The target is a DUF4258 domain-containing protein.

Target sequence: MEHDEESIIKNTRFRAHALQRMFQRRIQKDAVYQILVSGEVLEEYPDDLPYPSRLIMGWHEGRPLHVVAAFDSAERKEIVITVYEPDPNKWDLGLRRRRR

Starting nanobody, numbered sequentially along the chain: QVQLQESGGGLVQAGGSLRLSCAASGRTFDRYNMGWFRQAPGKEREFVATIELFDGYTYYTDSVKGRFTISRDNAKNTVYLQMNSLKPDDTAVYYCAAQELPRGTTVSPSRADYWGQGTQVTVSS

Modelled complex:
Amino acid sequence: MEHDEESIIKNTRFRAHALQRMFQRRIQKDAVYQILVSGEVLEEYPDDLPYPSRLIMGWHEGRPLHVVAAFDSAERKEIVITVYEPDPNKWDLGLRRRRR
Amino acid sequence: QVQLQESGGGLVQAGGSLRLSCAASGRTFDRYNMGWFRQAPGKEREFVATIELFDGYTYYTDSVKGRFTISRDNAKNTVYLQMNSLKPDDTAVYYCAAQELPRGTTVSPSRADYWGQGTQVTVSS
């Protein structure tokens, strides 16, 4: 259903750092919304504060992106903490697993 | 590689204050979430406070809220824990921990990449 995109846009907030990184790296909000809806969760951080968070991977216009987002279950809102293009020197397995 | 060195522990009367420091060597703090944990004799290590890198938000365990303040000085690669209104129950070895991004916004024992050796805080009644 296309209503998932409308819901995610309405219910997503971006931290100041995330907006700064997106501006510097020319990453659009649409890329982040798409990844929040359909991306692959790579890691979960259930004890993160103030809300549980996770690392999500997706692709937008040929760019691999990682999104770290918290979920406020009481307000049903996503909080985008940071967005970056993963460094292949720090990630393997198709940018899905941290290198040792 | 990062090495963490705590300092500032000691013996203090109940109601007093101490300031703990955690200096990092190797890399700058600009890539790490930082936190403080403590372990009292016979107890498991517990979370005390964390400061997240990005926007500098701070989080505390309930028993220290309003009394402890975590802060960060990136120019000195140092994180601090200001401990006020100390109680005997605050007696513990205090550990600094760091977590390399991106692993959420806060440090936890299972996600910490680096630990300090600890500094003893003893609060006498």
């Amino acid at each position: 259903m296309e209503h998932d995109e409308e819901s995610i846009i309405k219910n997503t907030r971006f931290r100041a750092h995330a907006l700064q990184r997106m501006f510097q790296r020319r990453i659009q909000k649409d890329a982040v919304y798409q990844i929040l809806v359909s991306g692959e969760v790579l890691e979960e951080y259930p004890d993160d504060l103030p809300y549980p968070s996770r690392l999500i991977m997706g692709w937008h216009e040929g760019r691999p992106l990682h999104v770290v987002a918290a979920f406020d279950s009481a307000e049903r809102k996503e909080i985008v903490i940071t967005v970056y293009e993963p460094d292949p020197n720090k990630w393997d397995l198709g940018l899905r697993r941290r290198r040792r | 590689q990062v090495q963490l060195q705590e300092s500032g522990g000691g013996l203090v009367q109940a109601g007093g204050s101490l300031r703990l420091s955690c200096a990092a060597s190797g890399r700058t703090f600009d890539r790490y979430n930082m936190g403080w944990f403590r372990q009292a004799p016979g107890k498991e290590r517990e979370f005390v406070a964390t400061i997240e890198l990005f926007d500098g938000y701070t989080y505390y365990t309930d028993s220290v809220k309003g009394r402890f303040t975590i802060s960060r000085d990136n120019a000195k690669n140092t994180v601090y824990l200001q401990m006020n209104s100390l109680k005997p129950d605050d007696t513990a070895v205090y550990y600094c921990a760091a977590q390399e991004l991106p692993r959420g916004t806060t440090v936890s024992p299972s996600r910490a990449d680096y630990w300090g050796q600890g500094t003893q805080v003893t609060v006498s009644s």

All structures and effects described here come from computation, and none was measured in an experiment.

Problem: Trial 1 makes D55Q/L101M in the starting binder, the initial parent. D55, in CDR2, lies against target R15, forms a salt bridge with it and hydrogen bonds to the backbone of target H17. L101, in CDR3, has no steady contact. What happens to binding?

Solution: Predicted binding is weaker, and the parent stays. The variant cannot be placed reliably on the target. Neutral glutamine cannot form the salt bridge, a plausible cause, although L101M may share the blame.

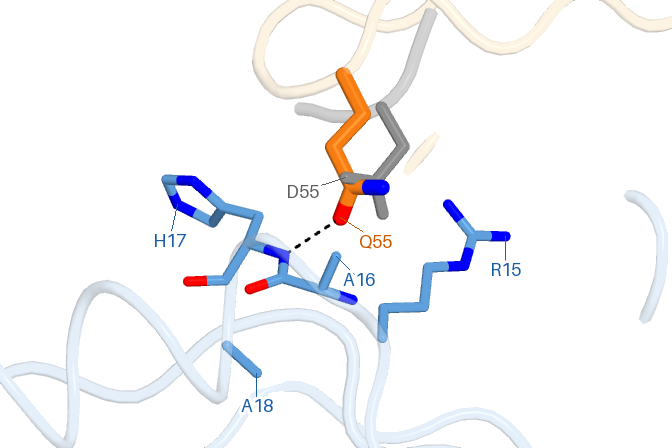
D55Q near target R15, A16 and H17, with the old side chain gray, the new one orange and target residues blue. Throughout, dashed lines are the polar contacts of just the one model drawn; some don't hold up in repeat predictions, and the text doesn't count them.

Problem: Trial 2 tries F54H/D55R/Y59R/P102K. In the binder's CDR2, F54 packs against target H17, I81 and T82, D55 pairs with target R15, and Y59 covers target L49 and P50. In CDR3, P102 touches target Y84 and makes a backbone hydrogen bond to target R98. How does this set fare?

Solution: It is predicted to weaken binding greatly and is dropped. No dependable pose emerges. Positive charges introduced near target R15 and R98 may be repelled, and nonpolar packing may suffer too.

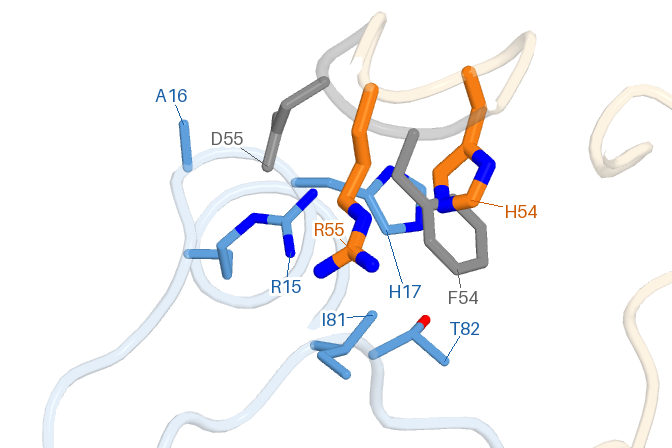
D55R and F54H laid onto the parent's pose, with target R15, H17, I81 and T82.

Problem: Trial 3 makes F54L/R103I. Binder F54 rests on target H17, I81 and T82, while CDR3 residue R103 lies against target R98 despite their like charges. What do two aliphatic side chains do here?

Solution: They are predicted to be very harmful, so the parent stands. The binding pose is uncertain. Leucine may cover less surface than the ring, or isoleucine may lack arginine's reach, and any relief from repulsion appears not to compensate.

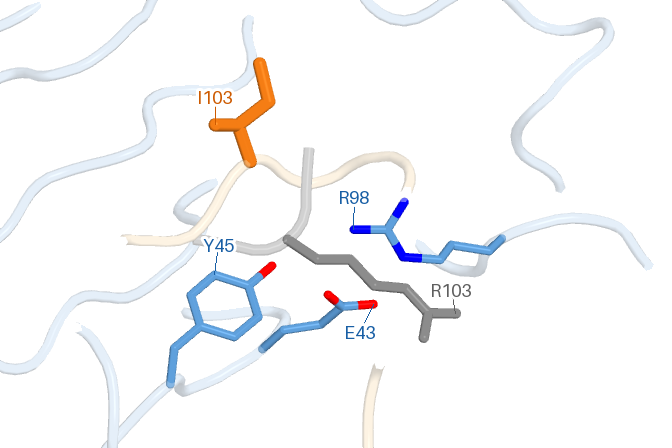
R103I laid onto the parent's pose, with target E43, Y45 and R98.

Problem: Trial 4 tests Y32R/D55E. Binder Y32, in CDR1, makes no lasting contact, and D55 engages target R15 and the backbone of target H17. What is the effect?

Solution: The pair is predicted to strengthen binding and becomes the parent. E55 keeps the salt bridge, packs against H17 and hydrogen bonds to the backbone of both target A16 and H17. Binder P102 loses its contact with target Y84. The longer acid probably reaches the start of this target helix better, where backbone amides welcome a negative charge. R32 makes no steady contact, but an indirect contribution remains possible.

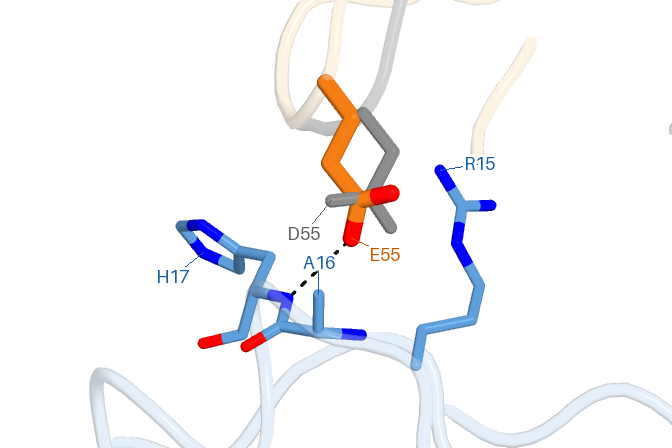
D55E beside target R15, A16 and H17.

Problem: Trial 5 makes E52Y/Y57F/P102D/R103L. In CDR2, E52 forms a salt bridge with target R15 and Y57 packs against it. Binder P102 bonds through its backbone to target R98, and R103 touches target Y45 and R98. How does binding respond?

Solution: Predicted binding is much weaker, and none of the changes is kept. The variant has no well-defined pose. Losing the E52 salt bridge and disturbing CDR3 are both reasonable suspects, which this trial cannot separate.

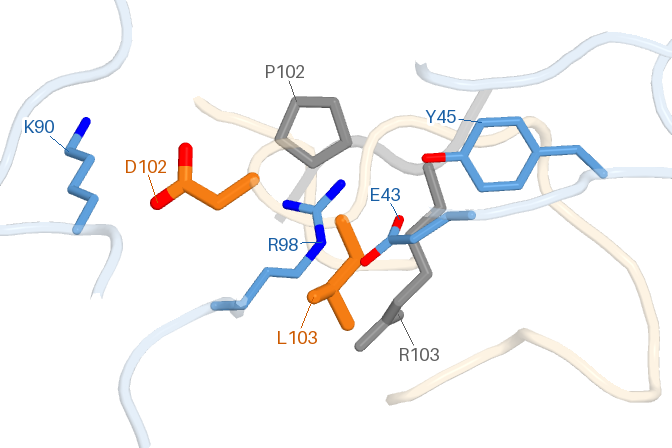
R103L and P102D laid onto the parent's pose, with target Y45, K90 and R98.

Problem: Trial 6 tries F29D/T105I. Binder F29, in CDR1, has no steady contact. T105, in CDR3, hydrogen bonds to target D48 through both backbone and side chain, bonds to the backbone of target L49 and touches target I81. What follows?

Solution: The changes are predicted to be helpful, and both are carried forward. I105 gives up the side-chain hydrogen bonds, keeps the backbone bond to D48 and packs against target D48, S53 and I81. Added packing may repay the lost polar contacts. D29 has no steady target partner, and its share is unknown.

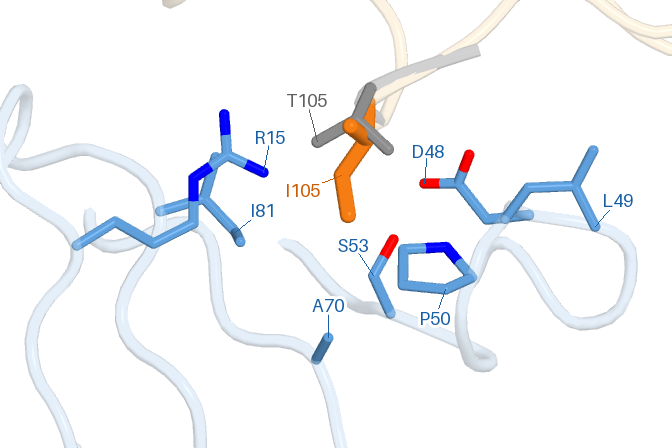
T105I among target D48, L49, S53 and I81.

Problem: Trial 7 makes the single change Y59L. Binder Y59 lies on target L49 and P50. Can leucine do the same job?

Solution: Y59L is predicted to weaken binding sharply and is discarded. The complex no longer has a reliable pose. Leucine is hydrophobic too, so the likely loss is tyrosine's reach and flat face, which suit stacking against a proline.

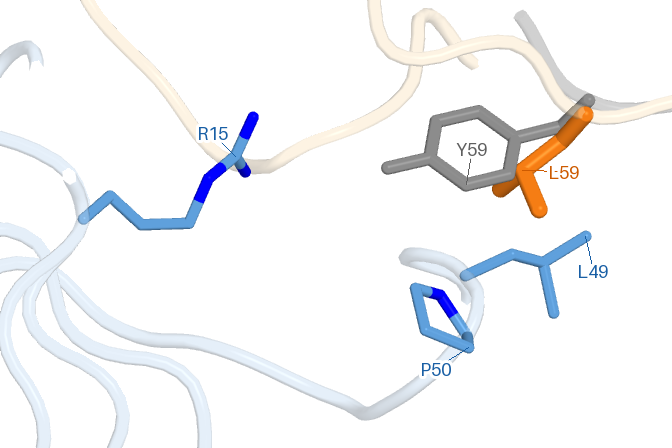
Y59L near target L49 and P50.

Problem: Trial 8 tests T106S. Binder T106, in CDR3, hydrogen bonds to target D48 with its backbone and its side chain. Does removing a methyl group matter?

Solution: Predicted binding is far weaker, so threonine stays. Yet S106 keeps those bonds and adds one to the backbone of target L49. The contacts do not explain the result, though serine may hold the loop less firmly than a beta-branched residue.

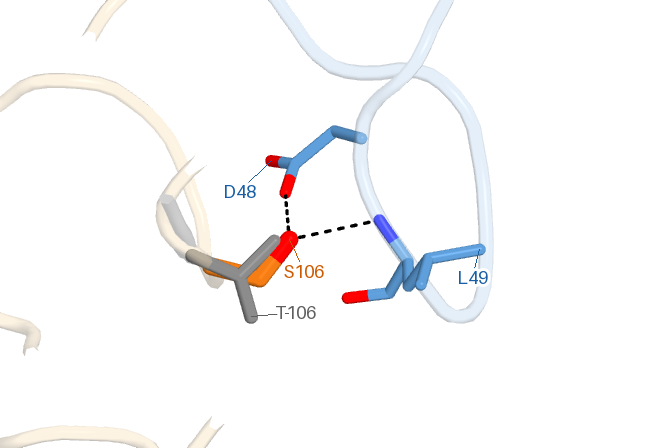
T106S beside target D48 and L49.

Problem: Trial 9 makes E52D/T106L. Binder E52 pairs with target R15, and T106 hydrogen bonds to target D48. What comes of a shorter acid and a nonpolar side chain?

Solution: Together they are predicted to be very harmful, and the parent is unchanged. No trustworthy pose is found. Aspartate may fall short of R15, or leucine, which branches farther from the backbone than threonine, may fit the loop poorly.

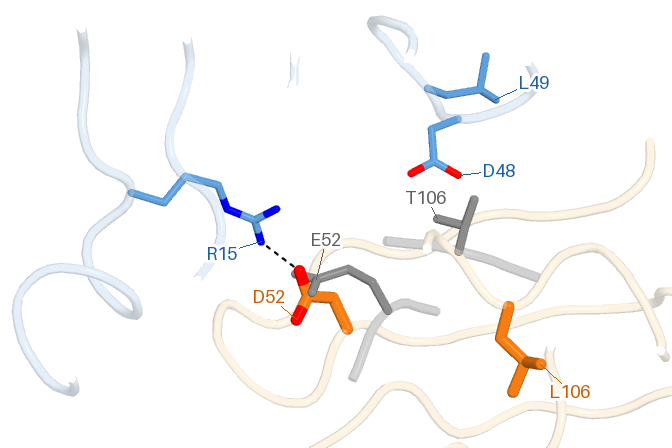
T106L and E52D with target R15, D48 and L49.

Problem: Trial 10 tries F54Y/P102R. Binder F54 packs against target H17, I81 and T82, and the backbone of P102 bonds to target R98. How does the pair do?

Solution: It is predicted to weaken binding greatly and is set aside. The pose is again uncertain. Tyrosine preserves the ring, so suspicion falls more on P102R, which removes proline's rigidity and puts a positive charge near R98.

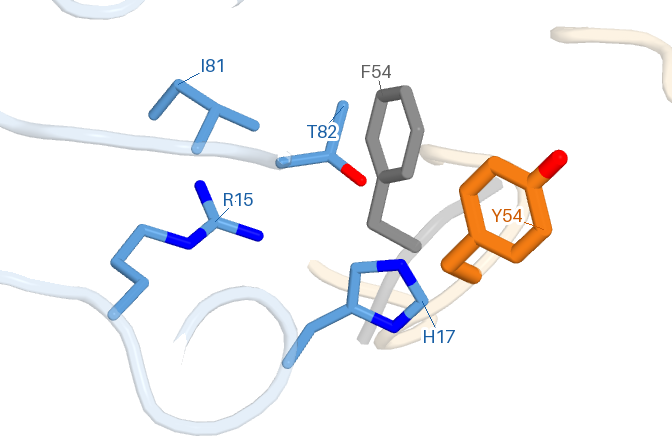
F54Y laid onto the parent's pose, with target H17, I81 and T82.

Problem: Trial 11 makes Y57E/S110N. Binder Y57 packs against target R15, and S110, in CDR3, hydrogen bonds to target D47. What does another acid near R15 bring?

Solution: Predicted binding is much weaker, and the variant is rejected. E57 only grazes R15, and N110 has no steady contact. Binder F47, in the framework, loses target L49, binder F54 loses target I81 and T82, and binder R27 comes near the like-charged target K90. This suggests a shifted interface, perhaps because position 57 serves better as a packing surface than as a charge.

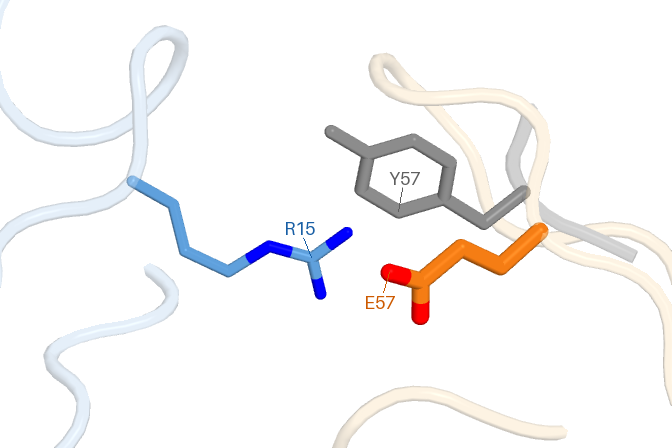
Y57E beside target R15.

Problem: Trial 12 tests F54Y/L101R/I105N/T106I. Binder F54 sits on target H17, I81 and T82, and L101 only brushes target R98. I105 packs against target D48, S53 and I81, and both I105 and T106 hydrogen bond to D48. What is the net effect?

Solution: The set is predicted to strengthen binding and becomes the parent. Y54 keeps the ring's contacts. R101 bonds to the backbone of target R99, although it sits near the positive R98. N105 keeps the backbone bond to D48 and adds side-chain bonds to D48 and the backbone of target L49. I106 has no steady contact, but binder V107 now packs against target D47 and L49. Binder R103 loses its packing on R98, and binder R111 loses a salt bridge to D48.

CDR3 seems to resettle, with asparagine supplying polar bonds and isoleucine preserving the beta branch at 106. No single change can be credited, but tyrosine at 54 is evidently acceptable in this setting.

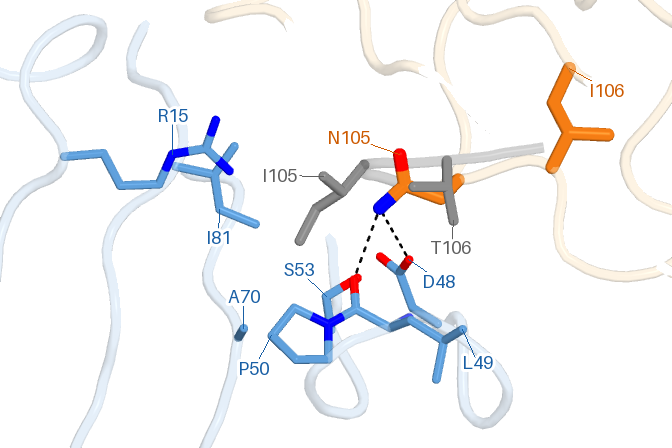
I105N and T106I with target D48, L49, S53 and I81.

Problem: Trial 13 makes Y57L alone. Binder Y57 lies against target R15. What happens when the ring is replaced?

Solution: Predicted binding is stronger, and L57 is carried forward. It still packs against R15, so the contacts show no obvious gain. A compact nonpolar side chain may simply fit better along the arginine.

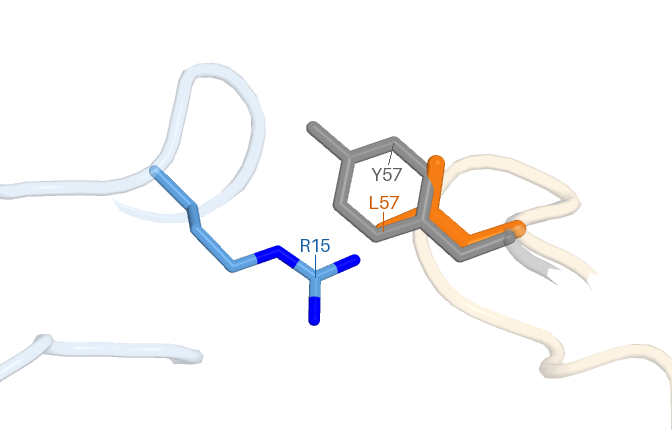
Y57L beside target R15.

Problem: Trial 14 tries Y54F/R101L, restoring two starting residues. Binder Y54 packs against target H17, I81 and T82. In this parent, R101 bonds to the backbone of target K90 and lies near target R98. Which way does binding move?

Solution: The reversal is predicted to be harmful, so Y54 and R101 remain. F54 touches the same residues, while L101 packs against K90 without the hydrogen bond. That bond may outweigh the repulsion from R98, although the tyrosine hydroxyl could also matter.

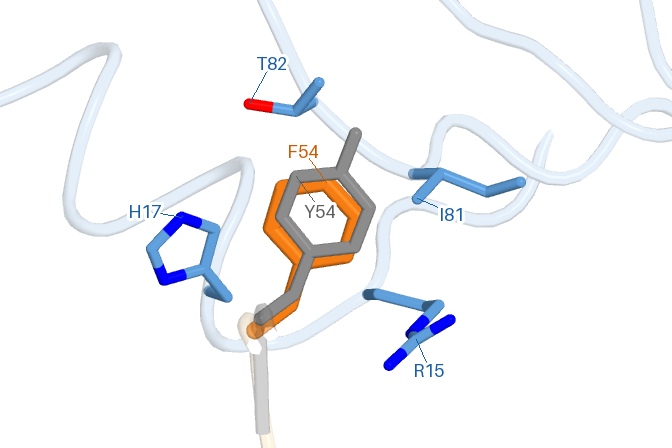
Y54F with target H17, I81 and T82.

Problem: Trial 15 tests R103Y. Binder R103 now packs against target Y45. How does an aromatic residue fare there?

Solution: It is predicted to weaken binding greatly and is not kept. Y103 lies against target R98 instead of Y45, and binder R101 is no longer close to R98. Arginine's long side chain and positive charge probably suit the face of Y45 better.

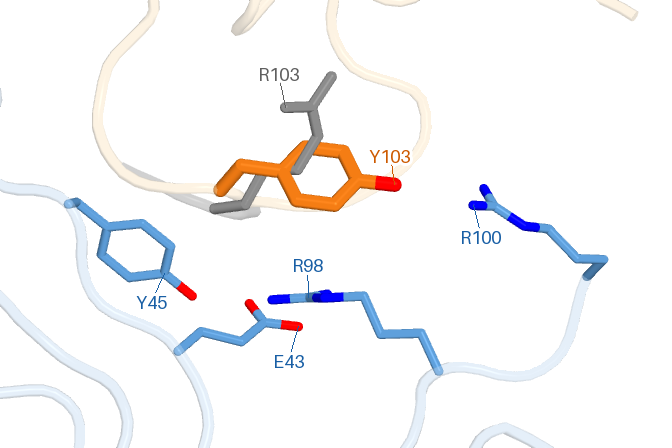
R103Y with target E43, Y45, R98 and R100.

Problem: Trial 16 makes L57N/R103T. Binder L57 rests on target R15, and R103 on target Y45. What do small polar residues do at these sites?

Solution: Predicted binding is far weaker, leaving the parent in place. The variant has no reliable pose. Asparagine offers less nonpolar surface and threonine is probably too short to reach Y45, so either could be responsible.

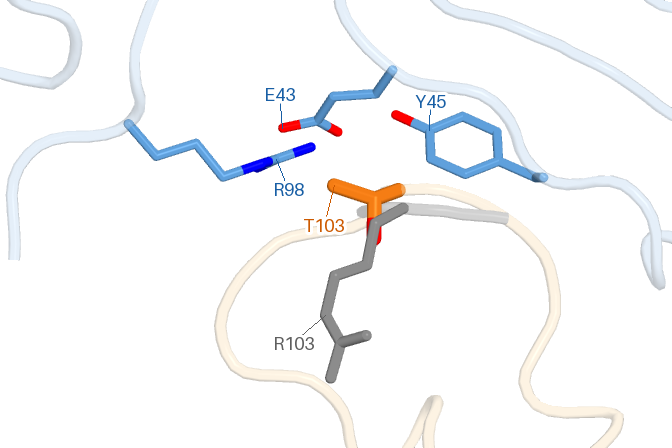
R103T laid onto the parent's pose, with target E43, Y45 and R98.

Problem: Trial 17 tries P102E. Binder P102 makes a backbone hydrogen bond to target R98. What does a negative side chain do here?

Solution: P102E is predicted to be very harmful and is dropped. E102 keeps the backbone bond but gains no salt bridge. Since variants with lysine, arginine or aspartate here also fare badly, proline's restraint on the loop probably matters more than charge.

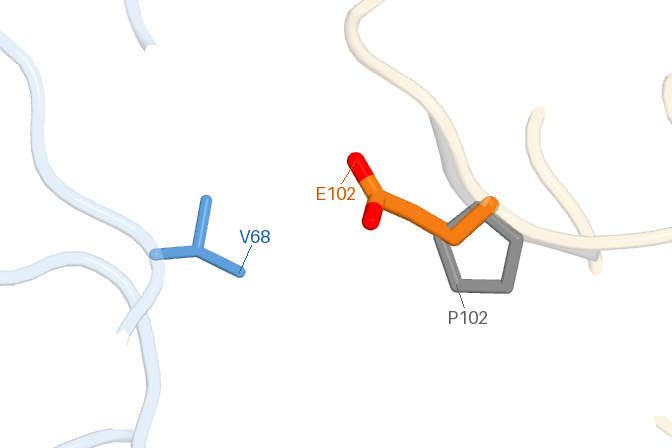
P102E near target V68.

The best design comes from trial 13 and is predicted to bind much more strongly than the start, with a confidently modelled interface. It carries F29D/Y32R/F54Y/D55E/Y57L/L101R/T105N/T106I.

Final sequence: QVQLQESGGGLVQAGGSLRLSCAASGRTDDRRNMGWFRQAPGKEREFVATIELYEGLTYYTDSVKGRFTISRDNAKNTVYLQMNSLKPDDTAVYYCAAQERPRGNIVSPSRADYWGQGTQVTVSS

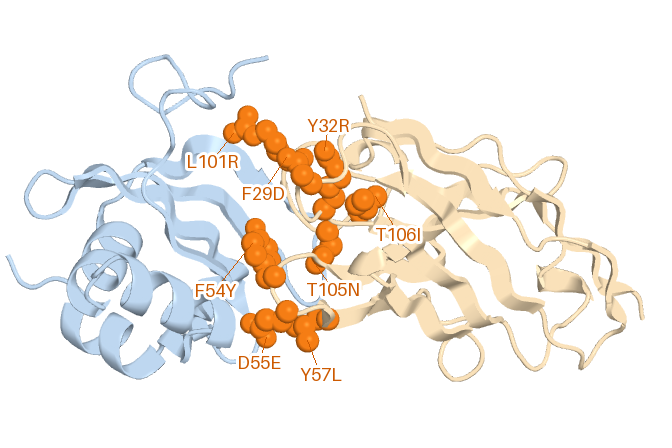
The final complex, with the target pale blue, the binder pale orange and side chains that differ from the start as orange spheres.

The predictions favor a binder that surrounds target R15 with glutamates at 52 and 55 and a leucine at 57, with E55 also reaching the backbone of target A16 and H17. They favor aromatic rings at binder 54, over target H17, I81 and T82, and at 59, over target L49 and P50, with framework F47 also covering L49.

In CDR3, the favored design meets the target's D47 to L49 loop with hydrogen bonds from N105 and S108, packing from V107 and a salt bridge from R111. Isoleucine also serves at 105, and 106 appears to want a beta-branched residue. Binder R103 and R111 lie against target Y45, R101 bonds to the backbone of target K90, and P102 bonds to target R98 while probably stiffening the loop.

The clearest things to avoid, each predicted to be harmful alone, are leucine at 59, serine at 106, glutamate at 102 and tyrosine at 103. Combined changes also caution against losing the acid at 55, shortening or removing it at 52, and placing glutamate or asparagine at 57.